# Mutating a minibinder against a bacterial PIN domain-containing protein

The target was a bacterial PIN domain-containing protein.

Target sequence: MTRLILDAGALVAWERADRSMVAALEVAQRYRLDLRTTGIVVAQVWRDPAGRQARLARLLAAVDIVAVDEALGRRAGELLGMTGTSDAVDATVVAVAATGDRVLTSDVGDIERLASAAGLALHVTRC

Starting binder sequence: SIKELLLKAIKLFKESGSTDDVEAIVDALVEAGELTESQPFEVALKIVMSYGGDEKESAKEILEFIKKN

Modelled complex:
């Protein structure tokens, strides 16, 4: 079963009830895609001031949130070295992907560059 | 034509916010042999993610995706 991988831009869009993002997740559910992100992506979007992120929390409960352990960190770092780039969080998004996975991202170019370095054929869609 | 159906799906989603008509049009394209069975999710996703953009350009881009993949 293939996955839909969400970056911070996708999670922010969901949190604000963006019409396209709500629809995208409905489509993903109908096609039975598993949702994935990484713990450091969550760190980019989670602040929980006075409990105001209940909507985001409901989505995250349905997402496979991959912990950034040493092995994942080393894979992400290798991708950054190969591409000469510095966005470690984007690198973790690619590092948890496999060929055939889908990525919703606000930064298509960076994700595609990292995917190419990883030798992955990903389906990348700008959100 | 395929492009006309894609444009219709984009407009219906823009008008209603519902994925039902998008999915119906994508299913019709599959039944007509215009999409392979591996393309429907990506086409449906691209239709709903084209909201806010130019409808005709989005339909053209999705058609090009179908032809290349």
């Amino acid at each position: 079963m293939t996955r839909l991988i969400l970056d911070a831009g996708a999670l922010v869009a969901w949190e604000r009830a963006d019409r396209s993002m709500v629809a995208a997740l409905e489509v993903a559910q109908r096609y039975r895609l598993d949702l994935r992100t990484t713990g450091i992506v969550v760190a980019q979007v989670w602040r929980d001031p006075a409990g105001r992120q209940a909507r985001l929390a409901r989505l995250l409960a349905a997402v496979d949130i991959v912990a950034v352990d040493e092995a994942l960190g080393r894979r992400a770092g290798e991708l950054l070295g190969m591409t000469g780039t510095s966005d470690a969080v984007d690198a973790t998004v690619v590092a948890v992907a496999a060929t055939g996975d889908r990525v919703l991202t606000s930064d298509v170019g960076d994700i595609e560059r990292l995917a190419s370095a990883a030798g992955l054929a990903l389906h990348v869609t700008r959100c | 034509s395929i492009k006309e159906l894609l444009l219709k799906a984009i407009k219906l989603f823009k008008e209603s916010g519902s994925t039902d008509d998008v999915e119906a049009i994508v299913d019709a394209l599959v039944e007509a042999g215009e999409l392979t069975e591996s393309q429907p999710f990506e086409v449906a996703l691209k239709i709903v993610m084209s909201y806010g953009g130019d409808e005709k350009e989005s339909a053209k881009e999705i058609l090009e995706f179908i032809k290349k993949n």

All structures and binding effects described here were computed, and none was measured.

## 1. Binder Lys14 and Phe41

With tyrosine in place of both Lys14 and Phe41, predicted binding weakened, and the starting design remained the parent. Position 14 kept its backbone hydrogen bond to target Arg19, and the ring at 41 still lay against target Val27, Ala28, Tyr31, Leu33 and Arg102. The cost may have been indirect, since binder Leu45 left target Thr125 and binder Tyr51 lost its hydrogen bond to Arg19.

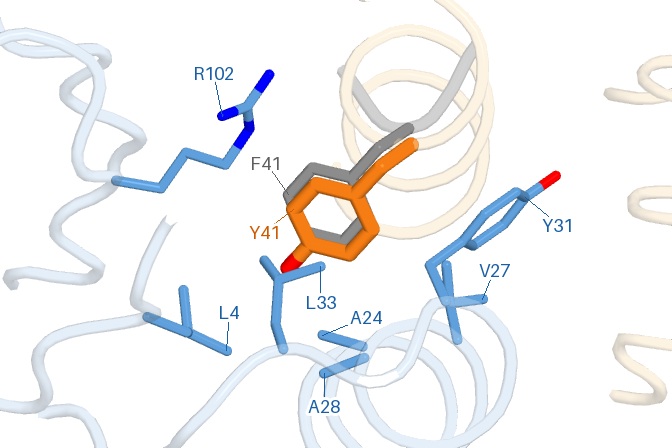
Tyrosine (orange) in place of Phe41 (gray), with target residues including Val27, Tyr31 and Arg102 in blue. Dashes in these pictures mark polar contacts in a single prediction; the text follows the consensus of the predictions, so the two can differ.

## 2. Binder Phe13 and Phe41

The variant with glutamate in place of Phe13 and leucine in place of Phe41 was predicted to bind far more loosely than the parent. It could not be placed reliably. Losing both rings, one against target Arg19 and Ala23 and the other beside target Tyr31, probably removed important nonpolar packing.

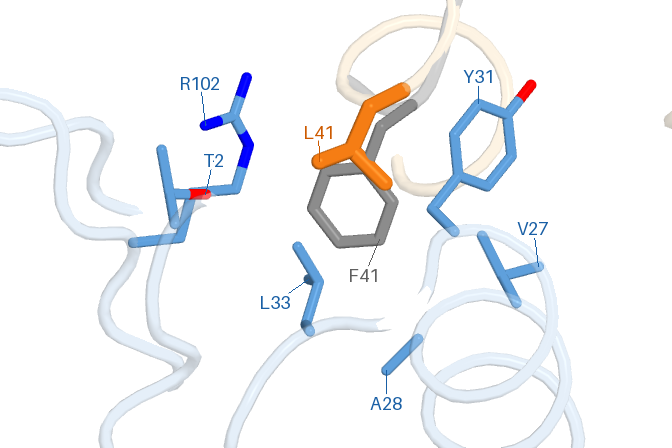
Leucine in place of Phe41, with target Val27, Tyr31 and Leu33.

## 3. Binder Phe13 and Leu45

With asparagine in place of Phe13 and lysine in place of Leu45, modelled affinity appeared far lower than the parent's. No dependable structure emerged. Leu45 had rested on target Ala24, Leu104 and Thr125, where a charge would presumably be costly to bury, although the missing ring at 13 could also have mattered.

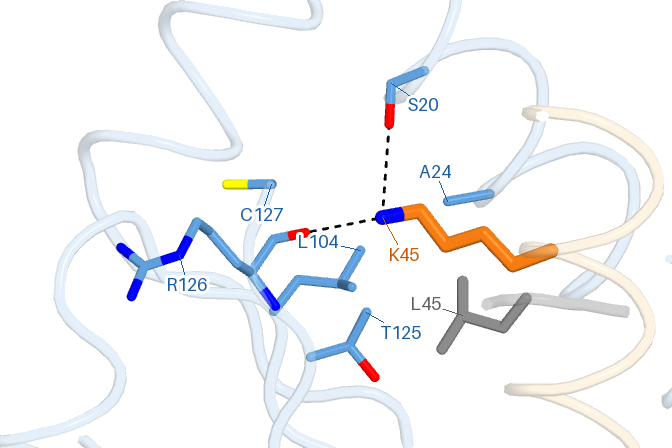
Lysine in place of Leu45, with target Ala24, Leu104 and Thr125.

## 4. Binder Glu23 and Glu42

With aspartate in place of Glu23 and arginine in place of Glu42, predicted binding weakened. The binder shifted, and position 23 exchanged its contacts with target Tyr31 for a salt bridge to target Arg30. Arg42 hydrogen-bonded to target His123, but reversing the charge removed the salt bridge to target Arg102, a plausible source of the decline.

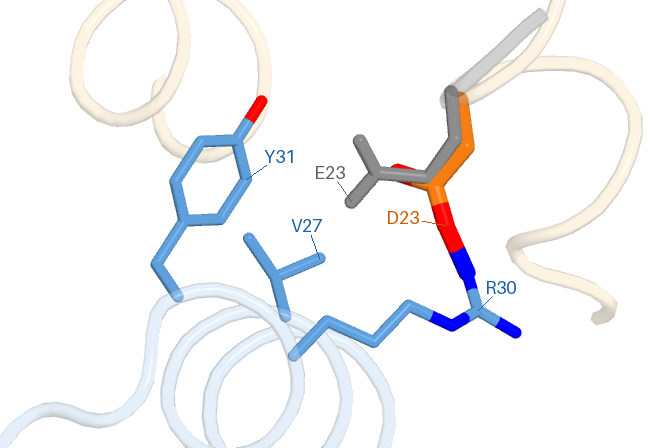
Aspartate in place of Glu23, with target Val27, Arg30 and Tyr31.

## 5. Binder Leu45 and Val48

Isoleucine in place of Leu45 and arginine in place of Val48 gave a binder expected to be much looser than the parent. Its position on the target was uncertain. Val48 had fitted against target Ala23 and Ala24, a small nonpolar patch that seemed ill suited to a long, charged side chain.

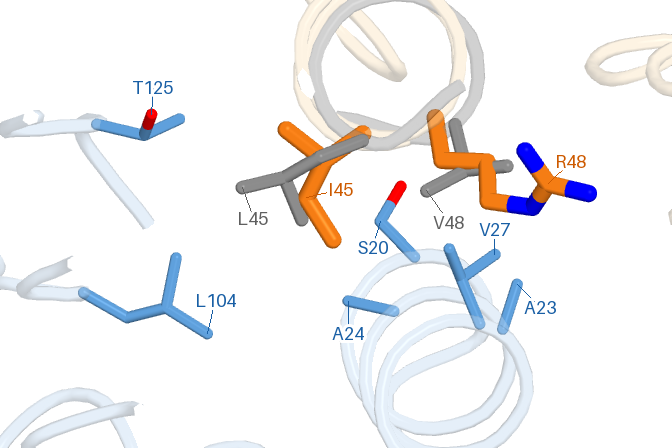
Arginine in place of Val48 and isoleucine in place of Leu45, with target Ala23, Ala24 and Leu104.

## 6. Binder Glu42 and Ala44

For arginine in place of Glu42 and glycine in place of Ala44, computed affinity seemed far below the parent's. No reliable complex was obtained. Arginine again removed the acidic partner of target Arg102, while glycine deleted a methyl group that had touched target Val27 and may have destabilized the binder's third helix.

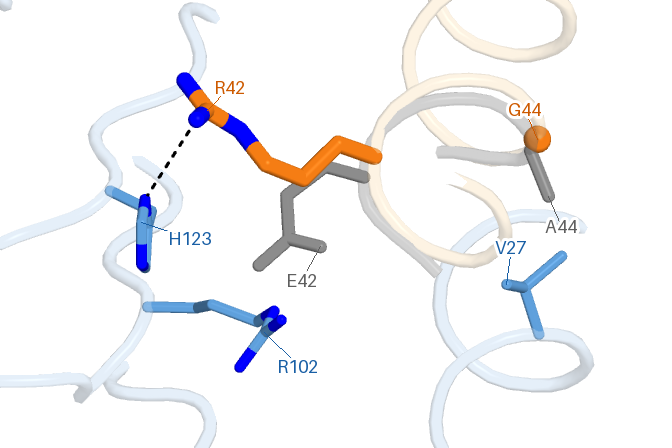
Arginine in place of Glu42 and glycine in place of Ala44, with target Val27, Arg102 and His123.

## 7. Binder Thr19 and Gly52

With valine in place of Thr19 and lysine in place of Gly52, predicted binding improved, and this variant became the parent. Valine, which has a methyl where threonine has a hydroxyl, kept contact with target Ala23 and Val27 and also reached target Glu26 and Arg30. Lys52 formed a salt bridge to target Asp18 from a loop position that had lacked a steady partner. Either mutation could have supplied the gain.

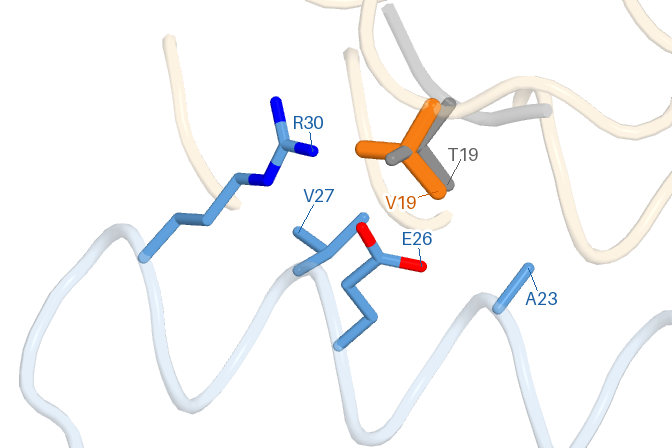
Valine in place of Thr19, with target Ala23, Glu26, Val27 and Arg30.

## 8. Binder Val19 and Val26

The variant with tyrosine in place of Val19 and alanine in place of Val26 was predicted to bind far more loosely than the new parent. Its binding geometry was unresolved. Val26 had only grazed target Tyr31, whereas Val19 had sat against the target helix bearing Ala23 and Val27, where tyrosine was perhaps too bulky.

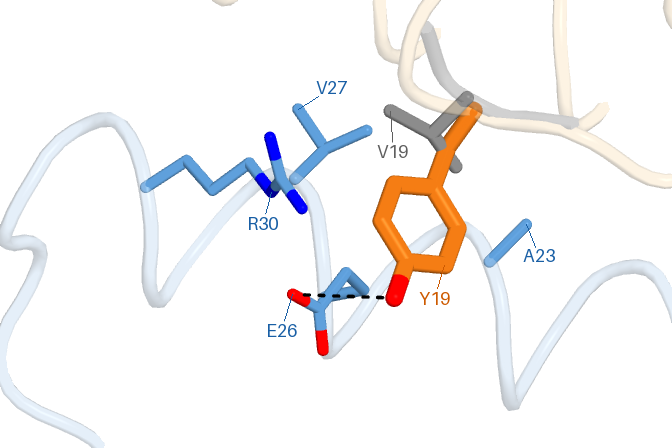
Tyrosine in place of Val19, with target Ala23, Glu26, Val27 and Arg30.

## 9. Binder Phe13 and Val19

With methionine in place of Phe13 and tyrosine in place of Val19, modelled affinity appeared much lower than the parent's. Met13 still touched target Ala23 but lost target Arg19, and Tyr19 retained only target Val27. Both Tyr19 variants thus fared poorly, suggesting a need for a compact residue, although neither isolated that mutation.

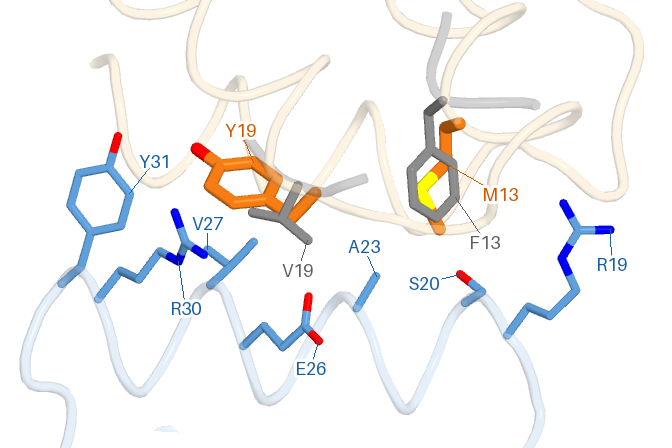
Tyrosine in place of Val19 and methionine in place of Phe13, with target Arg19, Ala23 and Val27.

## 10. Binder Val26 and Glu42

With leucine in place of Val26 and aspartate in place of Glu42, predicted binding held about steady, and the parent was retained. Leu26 made no lasting target contact. Asp42 preserved the salt bridge to target Arg102 and added a hydrogen bond to target His123, but binder Val48 lost target Val27, so gains and losses may have cancelled.

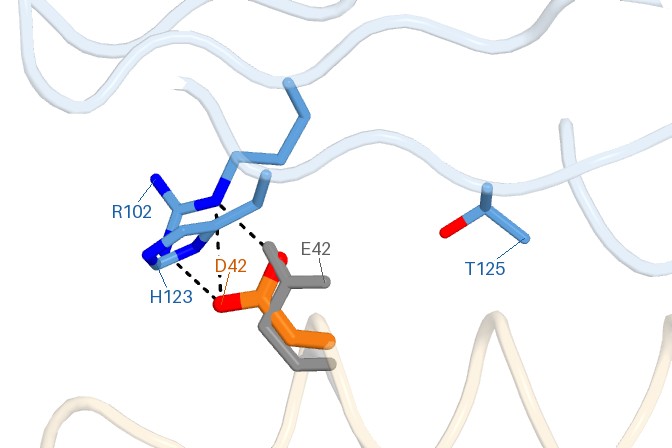
Aspartate in place of Glu42, with target Arg102, His123 and Thr125.

## 11. Binder Ser16 and Glu42

Phenylalanine in place of both Ser16 and Glu42 gave a binder expected to be far looser than the parent. Position 16 merely brushed target Arg19 before and after. Phe42 lay against target Arg102 and His123 but could form no salt bridge, suggesting that packing was a poor substitute for negative charge here.

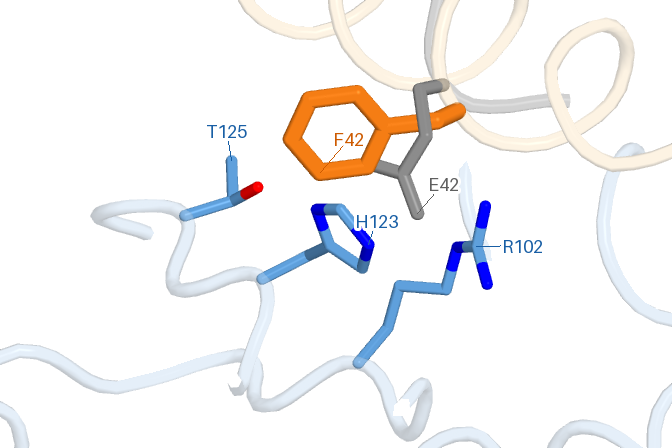
Phenylalanine in place of Glu42, with target Arg102, His123 and Thr125.

## 12. Binder Lys14 and Asp20

For tyrosine in place of Lys14 and glutamine in place of Asp20, computed affinity seemed lower than the parent's. Neutral Gln20 gave up the salt bridge to target Arg30. Tyr14 kept the backbone hydrogen bond to target Arg19, but binder Tyr51 lost its own bond to that arginine, as in the first variant, hinting that Tyr14 disturbed this site.

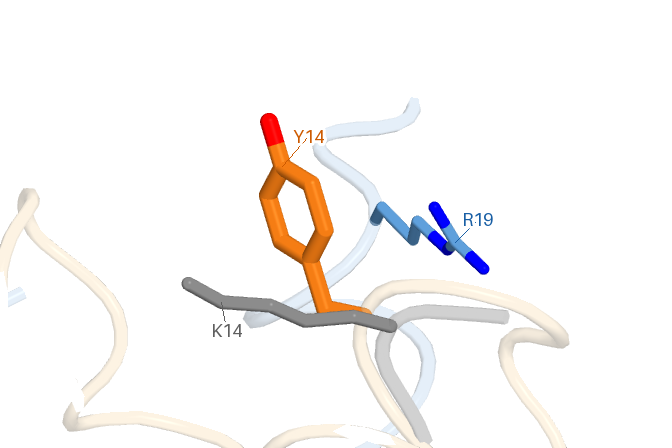
Tyrosine in place of Lys14, with target Arg19.

## 13. Binder Phe41 and Val48

With isoleucine in place of Phe41 and threonine in place of Val48, predicted binding was about unchanged, and the parent stayed. Ile41 no longer reached target Val27 or Ala28, while Thr48, similar in shape to valine, still met target Ser20, Ala23 and Ala24. New contacts from binder Leu45 to target Val27 and binder Met49 to target Met21 may have compensated.

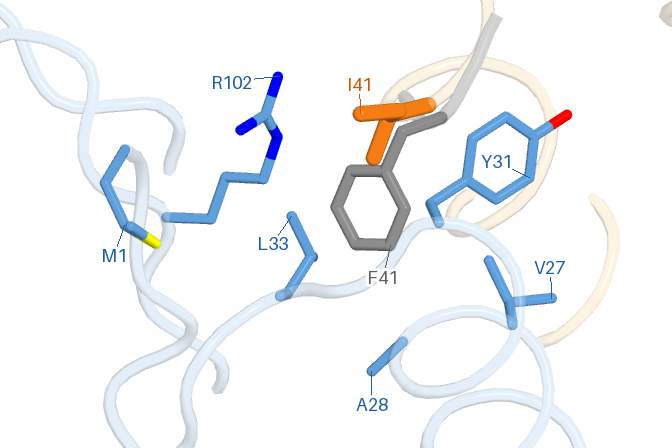
Isoleucine in place of Phe41, with target Tyr31, Leu33 and Arg102.

## 14. Binder Glu23 and Tyr51

The variant with asparagine in place of Glu23 and glutamate in place of Tyr51 was predicted to bind more tightly than the parent, and succeeded it. Where tyrosine had packed against and hydrogen-bonded to target Arg19, Glu51 formed a salt bridge and also hydrogen-bonded to target Ser20. Asn23 rested on target Arg30, which now paired with binder Asp27 instead of binder Asp20 and Glu23. Better charge pairing at either arginine could have explained the gain.

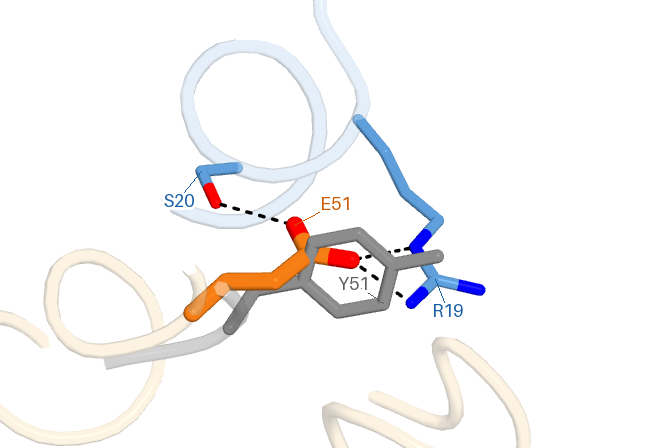
Glutamate in place of Tyr51, with target Arg19 and Ser20.

## 15. Binder Ser38 and Glu42

With alanine in place of Ser38 and aspartate in place of Glu42, modelled affinity appeared higher than the parent's, and both mutations were carried forward. Ala38 kept the backbone hydrogen bond to target Arg102. The shorter acid retained its salt bridge to that arginine, also packed against it, and hydrogen-bonded to target His123 instead of Thr125. Because the earlier Asp42 variant had brought no gain, any benefit may have depended on the accompanying mutations.

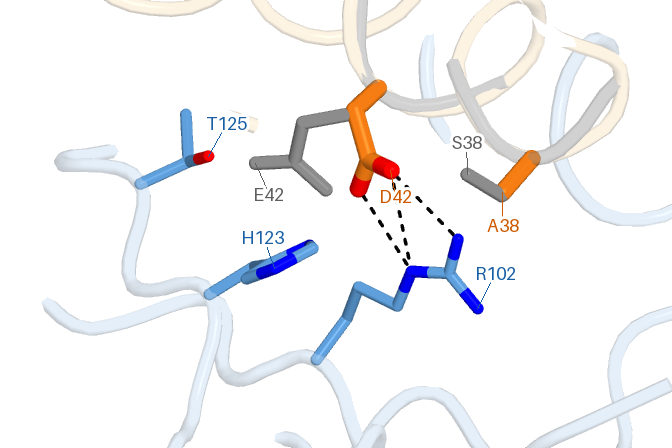
Aspartate in place of Glu42 and alanine in place of Ser38, with target Arg102, His123 and Thr125.

## 16. Binder Lys14 and Phe41

With isoleucine in place of Lys14 and methionine in place of Phe41, predicted binding weakened. Ile14 preserved the backbone bond to target Arg19. Met41 lost target Leu4, Val27 and Ala28, and binder Leu45 left target Leu104 and Thr125. Similar losses had been tolerated in the Ile41 variant, so the contacts did not fully explain the decline.

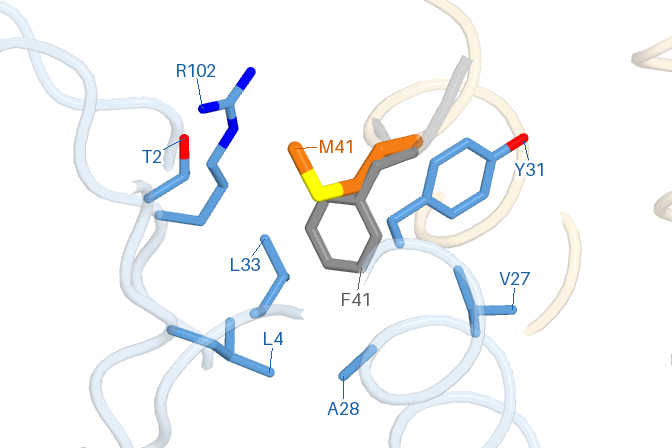
Methionine in place of Phe41, with target Leu4, Val27, Ala28 and Tyr31.

## 17. Binder Pro40 and Met49

Leucine in place of Pro40 and valine in place of Met49 gave a binder expected to be much looser than the parent. Methionine had spanned target Ser20, Leu104, Thr125 and Cys127, whereas the shorter valine reached only Thr125. Leu40 still touched target Tyr31, but binder Ala38 lost its backbone bond to target Arg102, so removing the proline may also have disturbed the nearby loop.

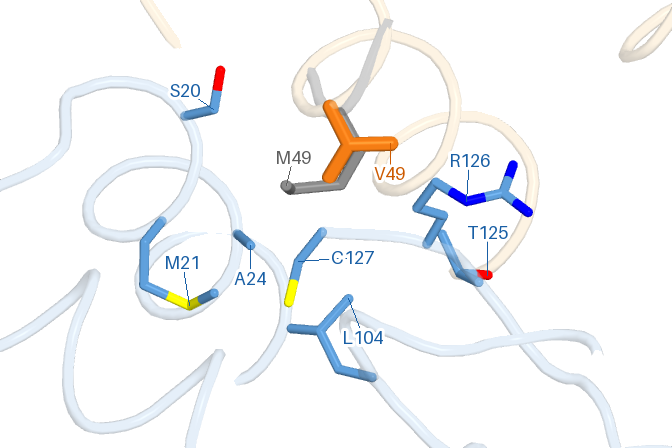
Valine in place of Met49, with target Ser20, Leu104, Thr125 and Cys127.

## The final design and what the predictions favored

Variant 15 was the best design, with predicted binding far stronger than that of the starting sequence. It carried the mutations to Val19, Asn23, Ala38, Asp42, Glu51 and Lys52.

Final binder sequence: SIKELLLKAIKLFKESGSVDDVNAIVDALVEAGELTEAQPFDVALKIVMSEKGDEKESAKEILEFIKKN

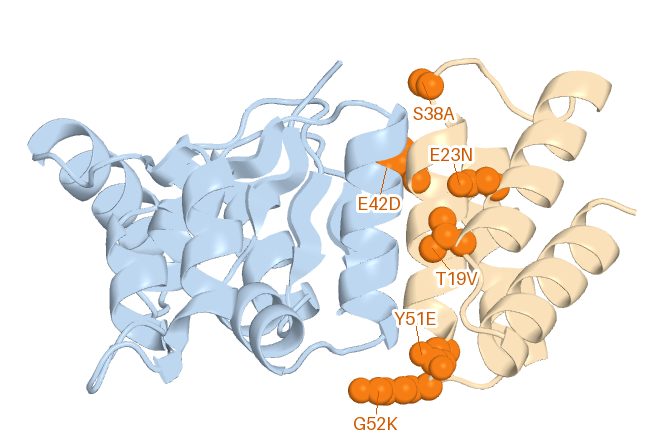
The final complex, with the target pale blue, the binder pale orange and side chains that differ from the start as orange spheres.

The predictions favored a nonpolar core on the binder's third helix: phenylalanine at 41 beside target Tyr31 and Leu33, leucine at 45 and a long methionine at 49 over target Leu104, and small residues at 44 and 48 against the target helix. Isoleucine at 41 with threonine at 48 was tolerated. Binder Phe13 and a compact Val19 extended the packing around target Ala23.

Around this core, they favored complementary charges: binder acids at 42, 51 and 27 facing target Arg102, Arg19 and Arg30, respectively, and lysine at 52 facing target Asp18.

They disfavored variants that put positive charge at binder position 45 or 48, removed the acid at 42 or the ring at 13, placed tyrosine at 14 or 19, or shortened the side chain at 44 or 49. Because mutations always came in pairs, each preference at a single position remained an inference.